Researcher: The binder covers a patch of aromatic-rich strands and their flanking loops on a surface-adhesin protein E-like domain-containing protein from unclassified Betaproteobacteria.

The target sequence is: MKKILFSNIKSFYLLLLVWFSFDAQAAEWVKYGSDGNGDNFYVDIESIKINDNIVIFSGLRDLAQPEKNFGSLSGTGKFKVDCAEKRTMLLAYNFFSLNMGKGELITAIPIRVKEWFYPPKNSIGNKQIKFLCNFNKQT

The starting minibinder, 63 residues long, is: MKKVTKEEIKEFVEENKDELVAIASFPDDPLEGLAKVLMRIIKETGDANPEDVKDVLKEVFEK

Predicted starting complex, target first:
């Protein structure tokens, strides 16, 4: 009886560890645009946090060609979108060695000087704003 | 107030290169955004001619 109880406790503890290991963060990248360079642009829809007109989220730029300064094939960023003023802000950016945010983190860049960007109509930045602000309306 | 030269602007770009490269990773024409950020960085030290700032940024990022 007591040996069976200790065996069950050990098995239960191991199952809990396996469950926590499988709770690793998972992004759900949804494409919202592409540019003339063959680069593709995504939002992690699991990252979206909405407060009033302000949307905070993670974005990804997937590169057709290596970026010339770091040799990265993708980058992820933390962004803030203002749906009332139709503007976007970069808060942080990460350069990855492989496509789709995979491989090694080459460097992580905190943005110290935060500026609002007002993308032109028919731009990728404007598509970003439209995607995030329409996502809010669907929920 | 100190007038910031083109050579000093190049030094500011080099000192802040990684952040400026991250800002330049926005999908649209980054020049206006880069100029705004660099002007704010430089303003702590002196007054830079906005045209000189844009000229240096074009030299570094528009290749």
């Amino acid at each position: 009886m007591k040996k069976i109880l200790f065996s069950n406790i050990k098995s239960f503890y191991l199952l809990l560890l396996v469950w926590f290991s499988f709770d690793a963060q998972a992004a759900e990248w949804v494409k919202y645009g592409s540019d003339g360079n063959g680069d593709n642009f995504y939002v992690d829809i699991e990252s979206i946090k909405i407060n009033d007109n302000i949307v905070i989220f993670s974005g990804l730029r997937d590169l057709a060609q290596p970026e010339k300064n770091f040799g990265s094939l993708s980058g992820t960023g933390k962004f803030k979108v203002d749906c009332a003023e139709k503007r976007t802000m970069l808060l942080a950016y990460n350069f990855f060695s492989l496509n789709m945010g995979k491989g090694e983190l080459i460097t992580a860049i905190p943005i110290r000087v935060k500026e609002w960007f007002y993308p032109p109509k028919n731009s990728i930045g404007n598509k970003q704003i439209k995607f995030l602000c329409n996502f809010n309306k669907q929920t | 107030m100190k007038k910031v030269t083109k050579e000093e602007i190049k030094e500011f770009v080099e000192e802040n290169k990684d952040e400026l490269v991250a800002i330049a990773s926005f999908p649209d024409d980054p020049l206006e955004g880069l100029a705004k950020v660099l002007m704010r960085i430089i303003k702590e030290t002196g007054d830079a001619n906005p045209e000189d700032v844009k000229d240096v940024l074009k030299e570094v990022f528009e290749k």

How do they meet?

Modeller: Every structure and effect here is computed from a prediction of the interface, not measured. In the binder's first helix, A22 rests against target Y93, F95 and I109, F26 meets target F79, L90 and F117, and E19 pairs with target R112. From the second helix, K36 and R40 form salt bridges with target E115. Each step alters the template, meaning the best design so far.

Researcher: What do A22I, P27V, K36G and R40Y do together?

Modeller: They rank far worse. The binder has no reliable placement, so its new contacts are unknown. Crowding at position 22 or losing both charged partners of target E115 could be responsible.

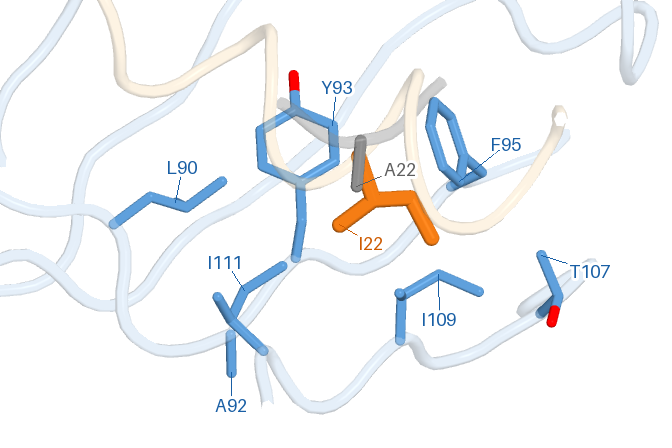
A22I is overlaid on the template's pose, with the old side chain gray, the new one orange, and target residues including Y93, F95 and I109 blue. Here and below, any dashes link polar atoms that lie close in one sampled model; the discussion ignores those that don't recur across predictions.

Researcher: And R40K alone?

Modeller: It ranks about the same. Lysine keeps the salt bridge to target E115 and the hydrogen bond to the target K114 backbone, so either positive side chain seems to serve. R40 stays.

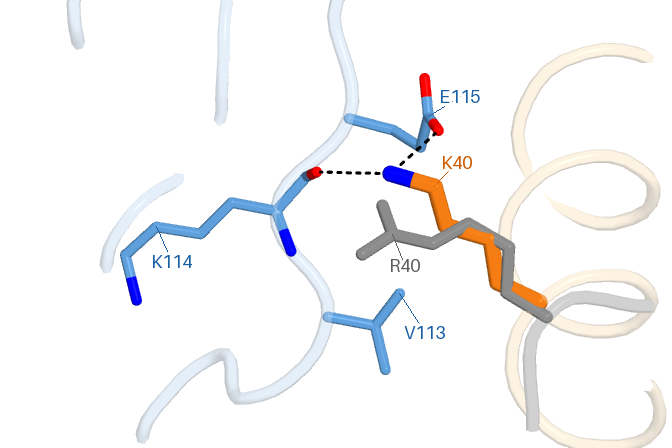
R40K is shown beside target V113, K114 and E115.

Researcher: What about E19Y, P27M, G33W and R40M?

Modeller: This set is predicted to destabilize the complex greatly. Positions 19 and 40 lose their salt bridges, loop residue 27 leaves target F41 and I124, and binder D28 loses hydrogen bonds to target S123 and G125. New packing of W33 against target F117 apparently cannot compensate.

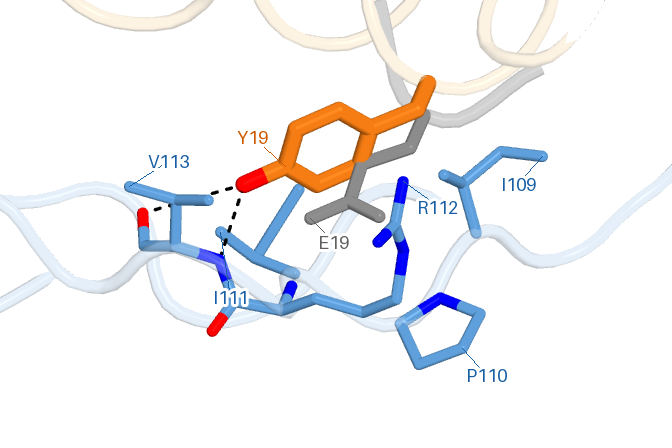
E19Y is shown with target I111, R112 and V113.

Researcher: How do D18E, S25Y, R40Y and I41M fare?

Modeller: Far worse than the template. E18 and M41 keep their predecessors' contacts, and Y25 spreads onto target L63, E67 and F95. Y40, however, gives up target E115 and K114, which may outweigh the added packing.

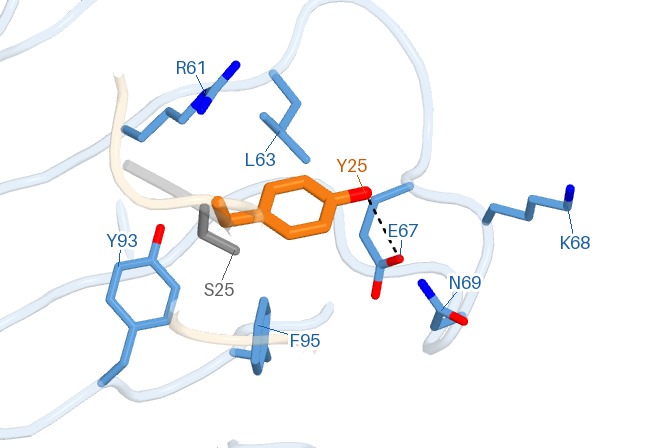
S25Y is shown among target R61, L63, E67, Y93 and F95.

Researcher: Suppose the replacements are E19Y, F26N, R40L and V60I.

Modeller: That design ranks far worse, and its position on the target is uncertain. It removes two salt-bridging residues and the F26 ring, any of which could matter. V60, in the third helix, only grazes target K68 in the template.

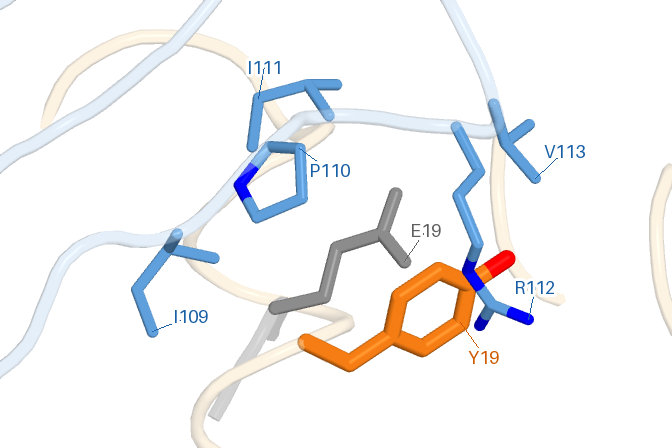
E19Y is overlaid on the template's pose near target I111, R112 and V113.

Researcher: What does E19N do by itself?

Modeller: The ranking hardly moves, so E19 remains. Asparagine loses the salt bridge but hydrogen bonds to the backbone of target P110 and R112, suggesting that charge is dispensable here if backbone bonding persists.

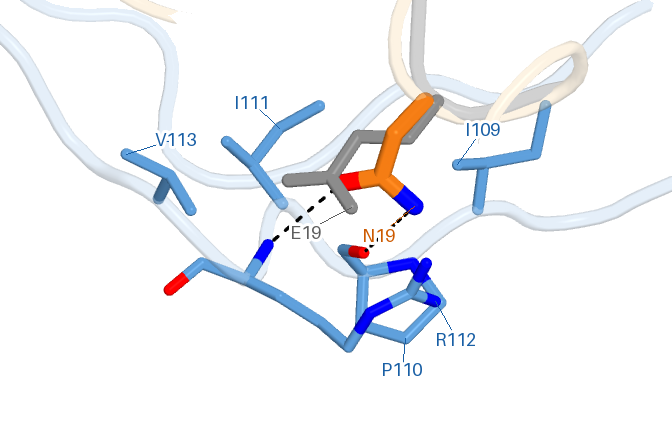
E19N is shown along target residues I109 to V113.

Researcher: And A22S?

Modeller: It ranks worse. Serine touches the same target Y93, F95 and I109, so lost contacts do not explain it. Burying a hydroxyl among these largely nonpolar side chains is probably unfavorable.

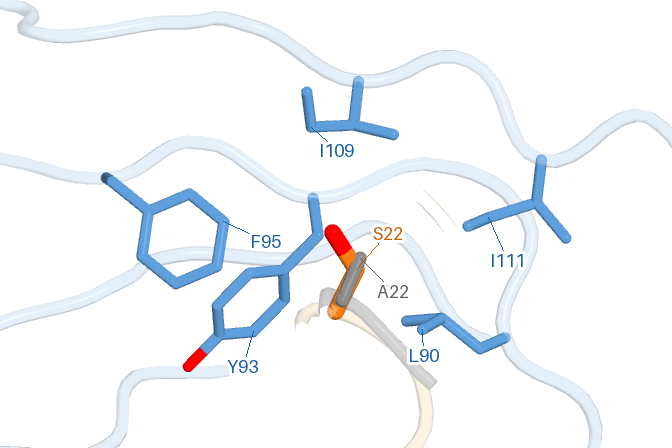
A22S is shown with target Y93, F95 and I109.

Researcher: What happens with D18Q plus R40M?

Modeller: The pair is predicted to destabilize the complex. Q18 still lies against target F70 and I109, whereas M40 retains only target V113. Losing the polar bonds at position 40 is the likelier cause, though this step does not isolate it.

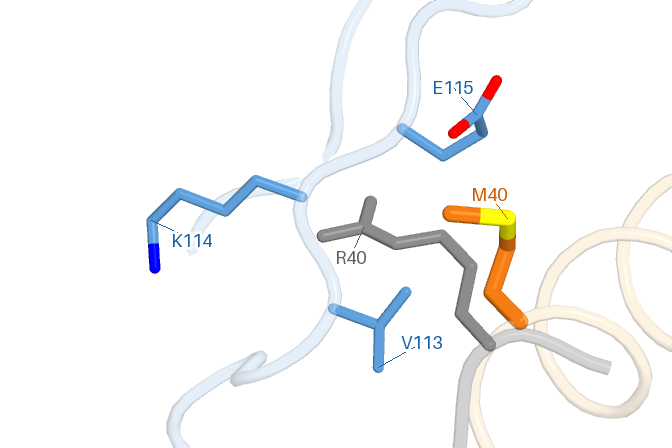
R40M is shown beside target V113, K114 and E115.

Researcher: How about K17Y, D18E, A22Y and S25R?

Modeller: These first-helix replacements rank far worse. No dependable binding arrangement emerges, so I can only suspect that tyrosine overfills the space alanine occupies.

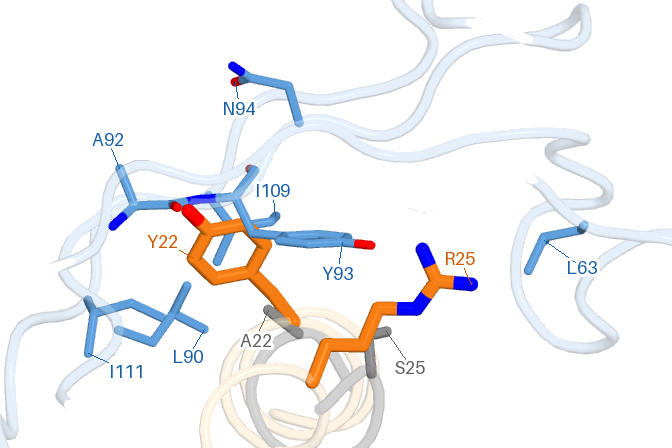
A22Y and S25R are overlaid on the template's pose near target L63, L90, Y93 and I109.

Researcher: What of K63R, at the binder's C-terminus?

Modeller: Predicted stability is essentially unchanged, and K63 stays. Its backbone hydrogen bond to target K68 disappears with arginine, so that contact seems to contribute little.

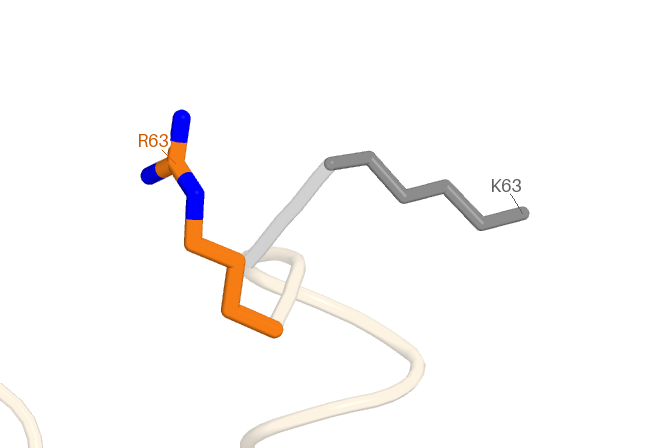
K63R is shown with the old binder overlaid on the new pose and no target residue near enough to draw.

Researcher: And S25M with P27Y?

Modeller: Together they rank far worse. M25 broadens its packing, but Y27 trades target F41 and I124 for F117, and binder D28 again loses its bonds to target S123 and G125. A disturbed binder loop may be the cost.

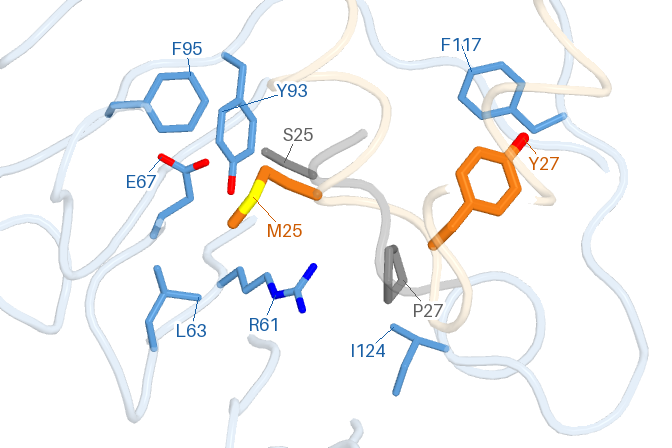
S25M and P27Y are shown with target R61, Y93, F95, F117 and I124.

Researcher: What does S25Q do?

Modeller: It is predicted to stabilize the complex, and enters the template. Glutamine keeps the backbone hydrogen bond to target R61 and the contact with target Y93, while also reaching target F95. Its extra length probably covers these rings better, with a polar tip suited to the charged residues nearby.

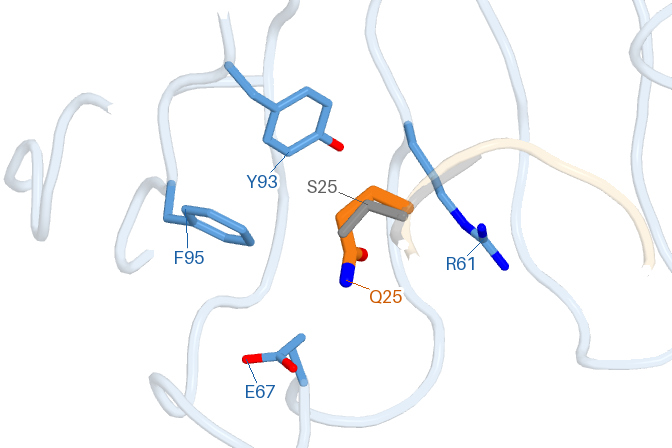
S25Q is shown among target R61, E67, Y93 and F95.

Researcher: How does V21I fare on that template?

Modeller: It ranks level and is not kept. Isoleucine meets the same target N69, F70 and F95, so the extra carbon finds no new partner.

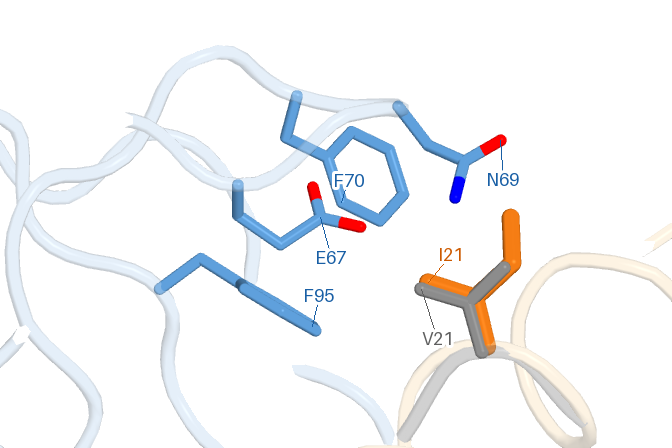
V21I is shown near target N69, F70 and F95.

Researcher: What about F12Y, P27M, K36S and V37I?

Modeller: The combination ranks better, and all four carry forward. M27 leaves target F41 and I124 for F117, which I37 also reaches. S36 gives up a bond to the target W116 backbone, and Y12 just brushes target V113. Meanwhile, binder F26 picks up target F41, and Q25 gains a hydrogen bond to target R61. This repacking may explain the gain, but no single replacement can be credited.

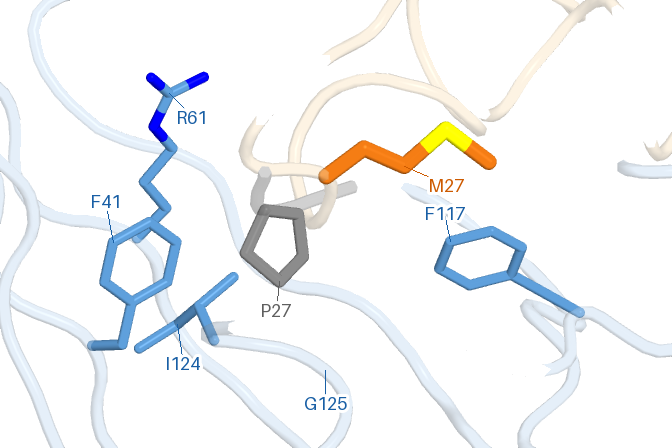
P27M is shown with target F41, F117 and I124.

Researcher: And V21I in this new setting?

Modeller: There is no appreciable change in rank, so valine stays. Either residue contacts target N69 and F70. Binder I23 gains target V113, while binder N16 loses its hydrogen bond to target R112.

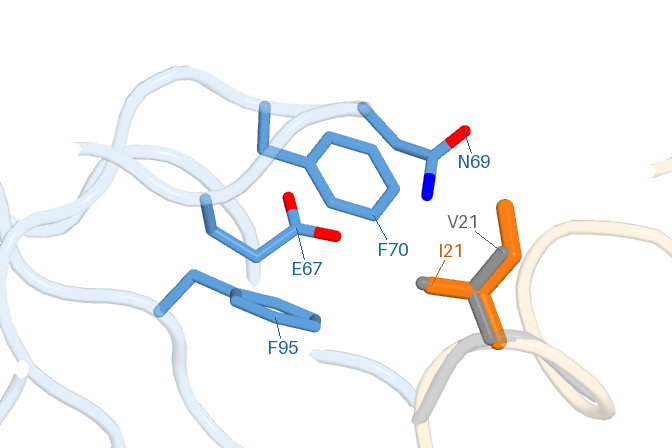
V21I is shown beside target E67, N69, F70 and F95.

Researcher: What if E19D accompanies V21I?

Modeller: That pair is predicted to stabilize the complex and is adopted. Aspartate preserves the salt bridge to target R112 and the bonds to the target R112 and V113 backbone, while binder I23 gains target L90 and V113. I21 keeps valine's partners. Since V21I alone is neutral, the shorter acid probably makes the difference, perhaps by drawing the helix closer, though it may need I21 alongside.

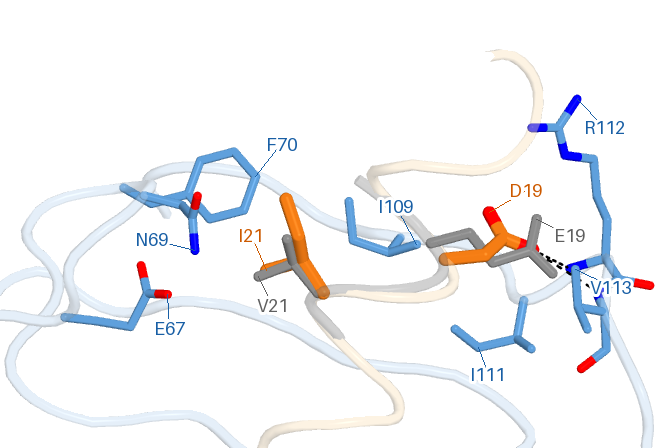
E19D and V21I are shown with target N69, F70, I111, R112 and V113.

Researcher: Which design is best overall?

Modeller: This one, which ranks far better than the start and has a confidently predicted interface. It carries F12Y, E19D, V21I, S25Q, P27M, K36S and V37I.

Its sequence is: MKKVTKEEIKEYVEENKDDLIAIAQFMDDPLEGLASILMRIIKETGDANPEDVKDVLKEVFEK

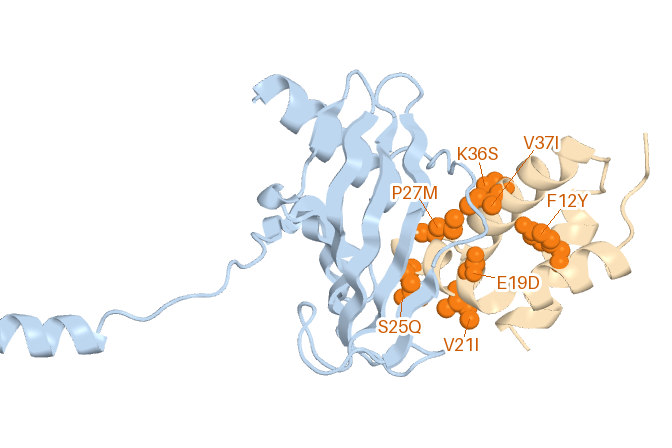
The final complex shows the target in pale blue, the binder in pale orange, and side chains that differ from the start as orange spheres.

Researcher: So what does this target want from a binder?

Modeller: The predictions favor a first helix fitted closely to the strands. That means small, nonpolar A22, glutamine at 25 lying over target Y93 and F95 while bonding to target R61 and E67, and a short polar residue at 19 that bonds to the backbone around target R112. The best design also keeps aromatic F26, holds D28 against target I124, and covers target F117 with hydrophobic residues at 27 and 37.

They disfavor serine at 22. Bulk at 22, loss of the F26 ring, broken D28 hydrogen bonds and an uncharged residue at 40, beside target E115, also look worth avoiding, although those warnings come only from combined replacements.